# Substitutions at the interface of a nanobody and a cupin domain

The target is a cupin type-2 domain-containing protein from Actinomycetaceae, possibly represented here by a single domain. Its binding site combines a short acidic helix with loops and strands that present phenylalanine and arginine side chains.

Target sequence: MTTHDTFVLRRNADMQREAREHMRDGAGTVHLTHILKPEEMFGRGRMFSEITLQPGESIGVHDHQGESEFYYILAGRGTYAVDDETFEVAAGDLTVVPDHHRHGIENTGDEPLVFIALILFTDDHE

The binder is a 122-residue nanobody (VHH), numbered sequentially rather than by an antibody scheme.

Starting sequence: QVQLVESGGGVVQAGGSLRLSCAASGSTDGILVTAWYRQAPGNVRRLVAAIIRSDGRTNYEDSVRGRFTISRDNAENTVSLQMNSLKPEDTAIYYCNVFQYDPDDDSATRSWGQGTQVTVSS

Folding the sequences together gives this model.
Amino acid sequence: MTTHDTFVLRRNADMQREAREHMRDGAGTVHLTHILKPEEMFGRGRMFSEITLQPGESIGVHDHQGESEFYYILAGRGTYAVDDETFEVAAGDLTVVPDHHRHGIENTGDEPLVFIALILFTDDHE
Amino acid sequence: QVQLVESGGGVVQAGGSLRLSCAASGSTDGILVTAWYRQAPGNVRRLVAAIIRSDGRTNYEDSVRGRFTISRDNAENTVSLQMNSLKPEDTAIYYCNVFQYDPDDDSATRSWGQGTQVTVSS
Repeated sequence: MTTHDTFVLRRNADMQREAREHMRDGAGTVHLTHILKPEEMFGRGRMFSEITLQPGESIGVHDHQGESEFYYILAGRGTYAVDDETFEVAAGDLTVVPDHHRHGIENTGDEPLVFIALILFTDDHE
Repeated sequence: QVQLVESGGGVVQAGGSLRLSCAASGSTDGILVTAWYRQAPGNVRRLVAAIIRSDGRTNYEDSVRGRFTISRDNAENTVSLQMNSLKPEDTAIYYCNVFQYDPDDDSATRSWGQGTQVTVSS
């Protein structure tokens, strides 16, 4: 733990990992590796994590209030839902759900779908 | 749900000091970060300093680093901002902010106080 004007180095092995069953009423088990802890974003956001979905697994469609979520796809392919639309996504793609909208993602491919999830808070006064 | 009360603002001469305090009450479970923001007239609200409840790590805006110190009071749920070497450009309304998070249901909230005026005269 650093307490000064110092950098953070966190080895992959030291990152916190969890599994969430039926995340947002989706299918299967979502595996998360938390690159940052929520408090380490100093109240400016709450998630910076690597997420893995196996074929057929999903994060169910859900809304965001006071925040926006970004998925940056590292590997695999899937189907991304935003409001009433769906799009195919693959490695190198970015999705952004705006504040006050709904989204979800499913691994509709045959390989693991791996992506970065980043949640930043919006500011109603800016 | 959470109530935030700021105190300690006022008028001070340049070079002087003030200590702001933020007391949190009510639904205080899950507070992860407490921060001070400030807003000068005609400008957006900007982060001044933040402190992580669990381990005391801090973050400061560059213009206040070395002059301001955020700290968590041993009195429960109180966070303070010691402001030294005050300059006219520090004049602003200062707001307390808390970030609360419950990982069990993935709920996050940010709550703001009503603000306390700091005026630094030259």

At the outset, Val33, Ala50, Ile52 and Asn59, from the binding loops CDR1 and CDR2, gather around target Phe42, while binder Arg57 pairs with target Glu40. In CDR3, Phe99 and Arg110 meet target Phe121, and Asp106 forms salt bridges with target Arg24 and Arg46.

All structures and outcomes are computed predictions, and real binding may differ. Each round modifies the baseline, meaning the best design so far, and is compared with it.

## CDR2 and the far end of CDR3

In round 1, the variant with Asp55 to Ile and Thr58 to Ile is predicted to bind far worse. In the baseline, Asp55 has no stable target contact and Thr58 only grazes target Phe42. The variant cannot be placed reliably on the target, a loss that these sparse contacts do not explain.

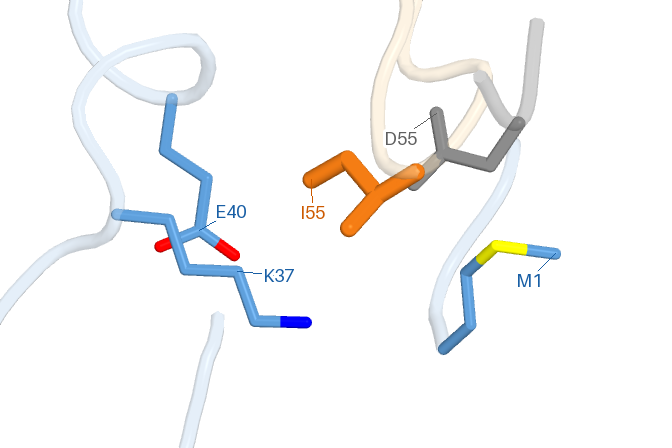
Asp55 to Ile, overlaid on the baseline pose, with the old side chain gray, the new one orange and target Met1, Lys37 and Glu40 blue. Dashes in these pictures mark polar contacts in a single prediction; the text follows the consensus of the predictions, so the two can differ.

Round 2 modifies the binder through Ala50 to Ser and Ala108 to Gly, and its predicted affinity falls sharply. Ala50 ordinarily rests against target Phe42 and Ala108 against target Arg46, but the variant has no dependable binding mode. A hydroxyl beside the aromatic ring or a more flexible CDR3 could be responsible.

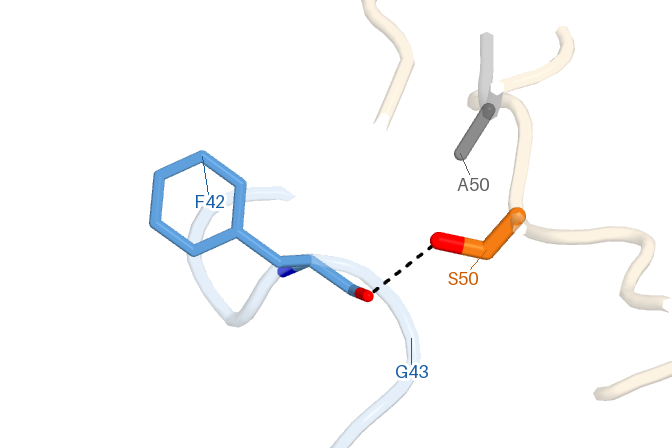
Ala50 to Ser, with target Phe42 and Gly43.

For the round 3 variant, Thr58 to Glu with Ala108 to Tyr, modelled binding is essentially unchanged. Glu58 remains peripheral, while Tyr108 keeps the contact with target Arg46 and reaches target Pro38. Binder Val44 gains contact with target His125, but binder Leu32 and Tyr101 lose their packing and Asp106 loses its salt bridge to target Arg24. Gains and losses may cancel, and the baseline is retained.

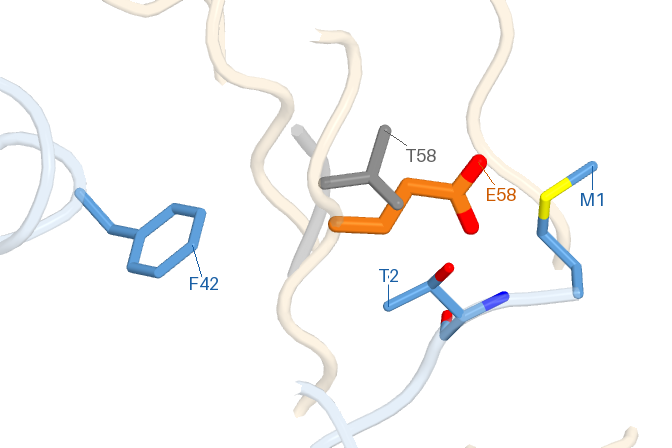
Thr58 to Glu, with target Met1, Thr2 and Phe42.

In round 4, Ala108 to Asn with Arg110 to Phe is predicted to be strongly unfavorable for binding. Arg110 originally lies against target Phe121 and hydrogen-bonds to the backbone of target Thr122, a bond that a phenylalanine side chain cannot make. No credible complex emerges, although replacing the small Ala108 beside target Arg46 may also contribute.

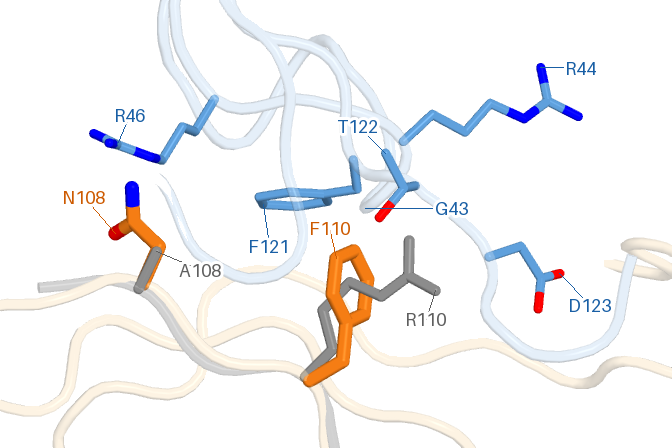
Arg110 to Phe and Ala108 to Asn, overlaid on the baseline pose near target Arg46, Phe121 and Thr122.

## CDR1 and the acidic helix

Round 5 considers Val33 to Gln and Asp55 to Gly. Relative to the baseline, expected affinity is greatly lowered. Val33 normally contacts target Glu39 and Phe42, whereas the variant's placement is uncertain. A longer, polar glutamine may fit poorly there, or glycine may loosen CDR2 despite Asp55 having no steady partner on the target.

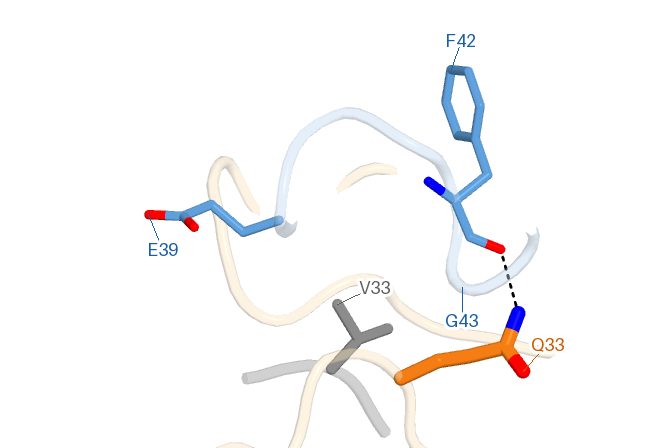
Val33 to Gln, with target Glu39, Phe42 and Gly43.

The round 6 variant, Leu32 to Ile with Tyr101 to Ile, is expected to bind much more weakly. In the baseline, Leu32 touches target Glu39 and Tyr101 lies against target Pro38. No reliable arrangement is found for the variant. Aromatic rings pair well with proline, so losing the tyrosine is a plausible cause, though it is not tested alone.

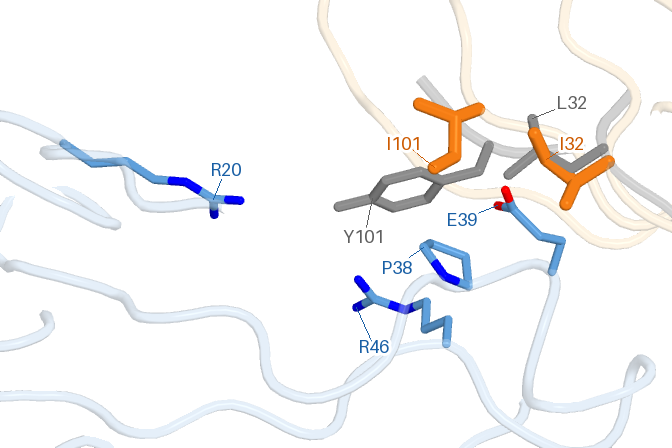
Tyr101 to Ile and Leu32 to Ile, with target Arg20, Pro38, Glu39 and Arg46.

Round 7 alters the binder through Leu32 to Pro and Asp55 to Glu, and its computed affinity holds about steady. Pro32 still meets target Glu39, and Glu55, like the aspartate, makes no lasting contact. Binder Tyr101 and Asp106 gain hydrogen bonds with target Arg46, perhaps offsetting lost salt bridges to target Glu40 and Arg24. Leucine thus appears dispensable at position 32, but neither substitution is kept.

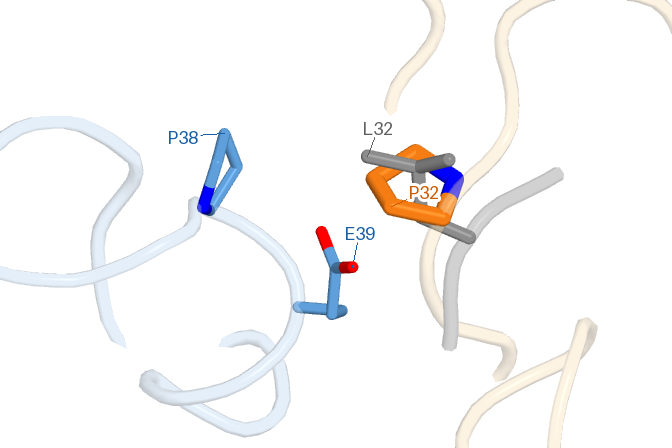
Leu32 to Pro, with target Pro38 and Glu39.

## Around target Arg46 and Phe42

For the round 8 variant, Thr58 to Val with Ala108 to Glu, modelled binding is worse. Val58 brushes target Phe42 as threonine does. Glu108 adds a salt bridge to target Arg46, but binder Asp106 loses its own bridge to that residue, the binder shifts, and its Leu32 and Tyr101 lose their packing. The two carboxylates may compete for one arginine, so that the new ion pair merely displaces an existing one.

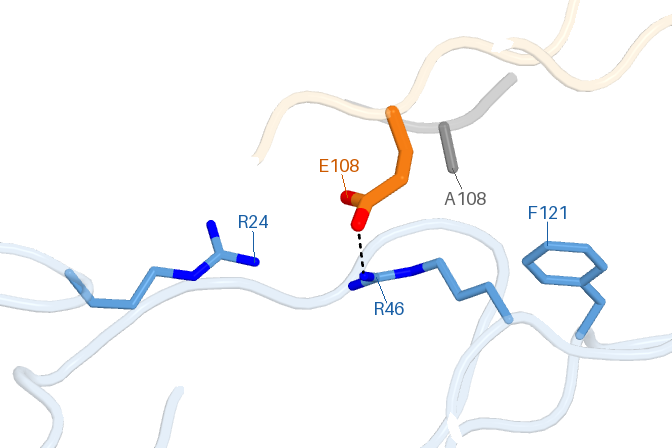
Ala108 to Glu, with target Arg24, Arg46 and Phe121.

In round 9, Leu32 to Glu with Val33 to Pro is highly unfavorable for predicted binding. Both original residues contact target Glu39, and Val33 also meets target Phe42. The variant has no well-defined position on the target. Glu32 may be repelled by the acidic helix, while Pro33 removes a backbone hydrogen-bond donor and could distort CDR1.

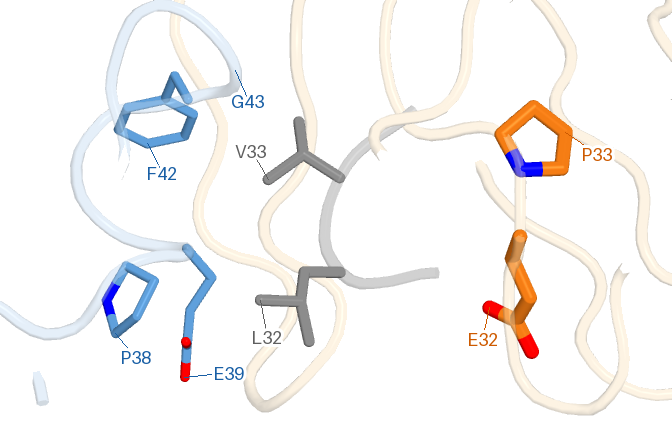
Val33 to Pro and Leu32 to Glu, overlaid on the baseline pose near target Pro38, Glu39 and Phe42.

Round 10 pairs Asp55 to Thr with Asn59 to Glu. Predicted affinity is far below that of the baseline. Of the original residues, only Asn59 steadily engages the target, at Phe42, and the variant yields no trustworthy complex. Burying a charge against that ring may be costly, although an indirect effect from position 55 remains possible.

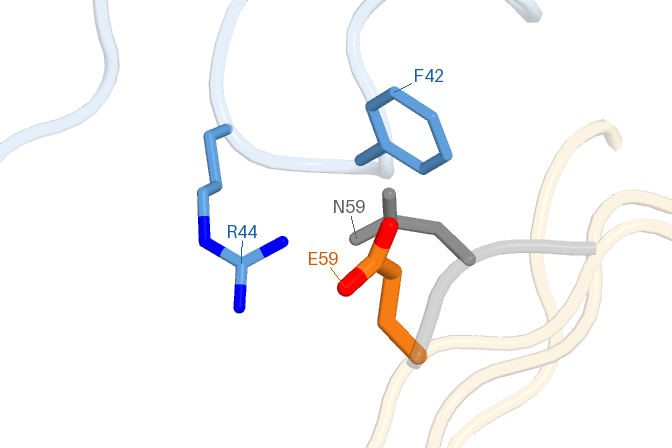
Asn59 to Glu, with target Phe42 and Arg44.

The round 11 variant, Asn59 to Trp with Arg110 to Thr, is predicted to bind less well. Trp59 preserves the contact with target Phe42, but Thr110 keeps neither the packing against target Phe121 nor the hydrogen bond to target Thr122. Threonine's short reach is the likelier explanation, though the bulky tryptophan may carry its own cost.

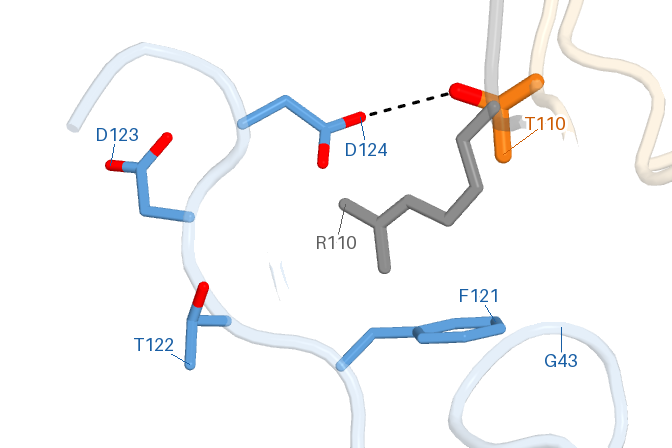
Arg110 to Thr, with target Phe121, Thr122 and Asp124.

## CDR3 and the neighboring CDR1

In round 12, the binder receives Ser54 to Gly and Phe99 to Pro, and its expected affinity drops steeply. Ser54 only skims target Glu39, whereas Phe99 sits centrally among target Pro38, Gly43, Arg46 and Phe121. The variant cannot be positioned with confidence. Proline may disrupt the backbone at the base of CDR3, and glycine may add disorder to CDR2.

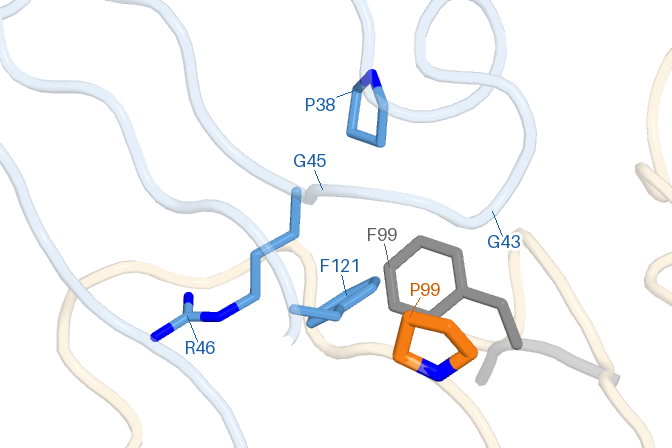
Phe99 to Pro, with target Pro38, Gly43, Arg46 and Phe121.

For the round 13 variant, Tyr101 to Arg with Asp106 to Arg, computed binding is far weaker. The substitutions remove the ring beside target Pro38 and the carboxylate that pairs with target Arg24 and Arg46. No convincing complex remains. Repulsion is a reasonable inference, since both new side chains bring positive charge toward an already basic patch.

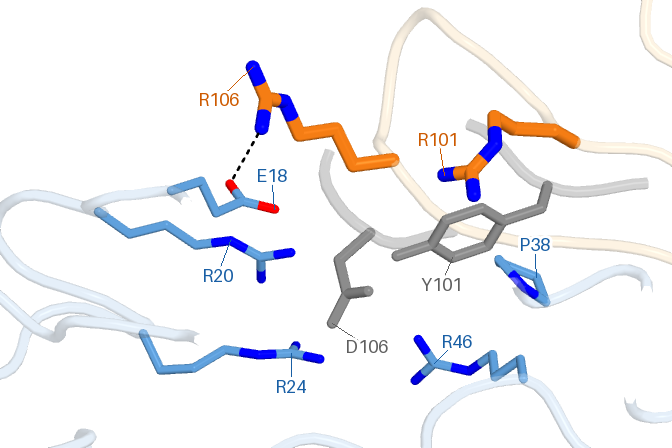
Asp106 to Arg and Tyr101 to Arg, with target Arg20, Arg24, Pro38 and Arg46.

In round 14, Phe99 to Thr with Pro103 to Leu is predicted to be favorable for binding. Of the phenylalanine's contacts, Thr99 retains only target Phe121. Leu103 lightly touches target Arg20 and Pro38, where proline has no stable contact. Binder Asp106 gains a backbone hydrogen bond to target Arg46, although binder Leu47 leaves target Arg44 and Arg110 loses its bond to target Thr122. A smaller central residue or release of the proline constraint may let CDR3 settle better. Both substitutions enter the baseline.

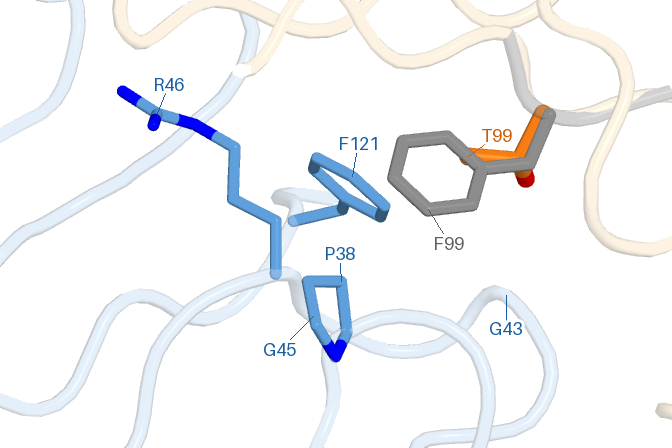
Phe99 to Thr, with target Pro38, Gly43, Arg46 and Phe121.

Round 15 considers Thr28 to Ile and Leu32 to Gly. Relative to the updated baseline, predicted affinity is raised. Position 28 has no steady target contact before or after. Gly32 only grazes target Glu39, and binder Tyr101 now packs against that glutamate. Removing the leucine may make room for the tyrosine, but an indirect contribution from Ile28 cannot be excluded. Both substitutions are carried forward.

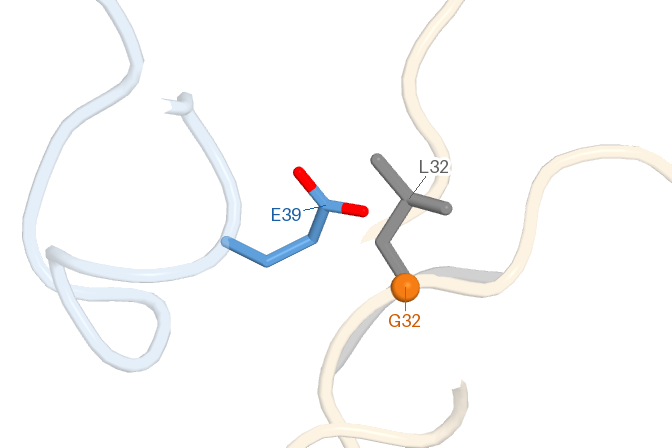
Leu32 to Gly, with target Glu39.

The round 16 variant, Thr99 to Phe with Gln100 to Arg, is expected to bind far worse. Phe99 keeps the contact with target Phe121 and adds target Gly43, while position 100 engages the target in neither form. However, binder Val33 loses target Gly43, Tyr101 loses its hydrogen bond to the backbone of target Pro38, and Arg110 leaves target Phe121. The ring may crowd out its neighbors, consistent with round 14, though Arg100 could also disturb the loop. The baseline stands.

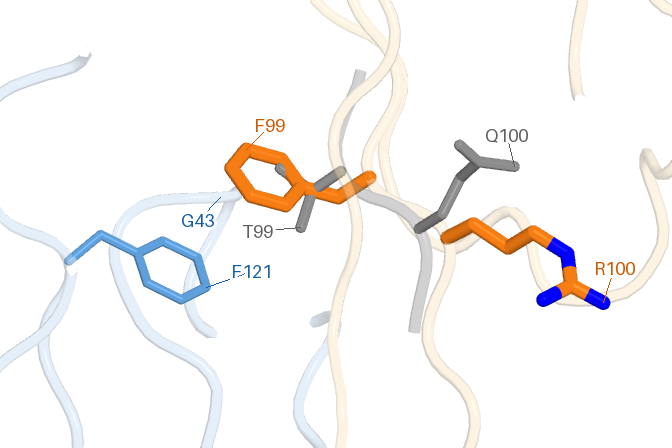
Thr99 to Phe and Gln100 to Arg, with target Gly43 and Phe121.

## The interface as a whole

The best design is that of round 15, which combines Thr28 to Ile, Leu32 to Gly, Phe99 to Thr and Pro103 to Leu. Its interface is modelled with confidence, and it is predicted to bind far better than the starting nanobody.

Final sequence: QVQLVESGGGVVQAGGSLRLSCAASGSIDGIGVTAWYRQAPGNVRRLVAAIIRSDGRTNYEDSVRGRFTISRDNAENTVSLQMNSLKPEDTAIYYCNVTQYDLDDDSATRSWGQGTQVTVSS

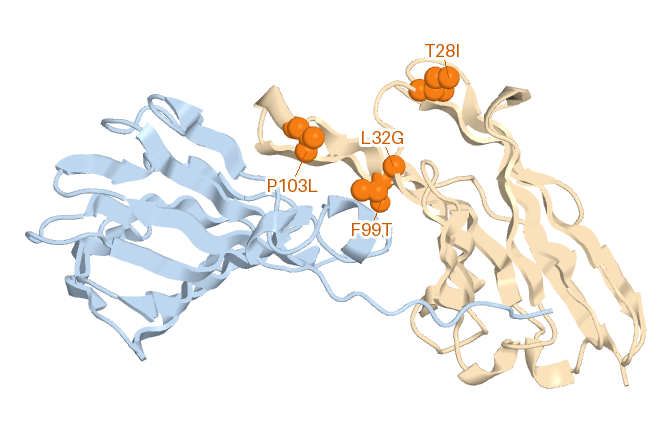
The final complex, with the target pale blue, the binder pale orange and side chains that differ from the start as orange spheres.

The predictions favor a binder that surrounds target Phe42 with uncharged side chains, here Val33, Ala50, Ile52 and Asn59, and complements the nearby charges. Binder Arg57, Arg65 and Arg110 pair with target Glu40, Asp5 and Asp124, respectively, while an acidic residue at binder position 106 serves target Arg24 and Arg46.

In CDR3, the favored arrangement has Tyr101 against target Pro38, Glu39 and Arg46, and the backbone of Leu103 hydrogen-bonded to target Arg20. The compact Thr99 and Ala108 join the long Arg110 on target Phe121. Small residues at binder positions 32 and 99 appear to leave their neighbors room to engage, although every substitution is tested in a pair, so individual preferences remain inferences.

The predictions disfavor proline at binder positions 33 and 99, added polarity or charge against target Phe42, positive charge facing the target's arginines, a competing carboxylate at position 108, and loss of Arg110. They favor side chains that preserve the surrounding interactions over those that gain contacts at their neighbors' expense.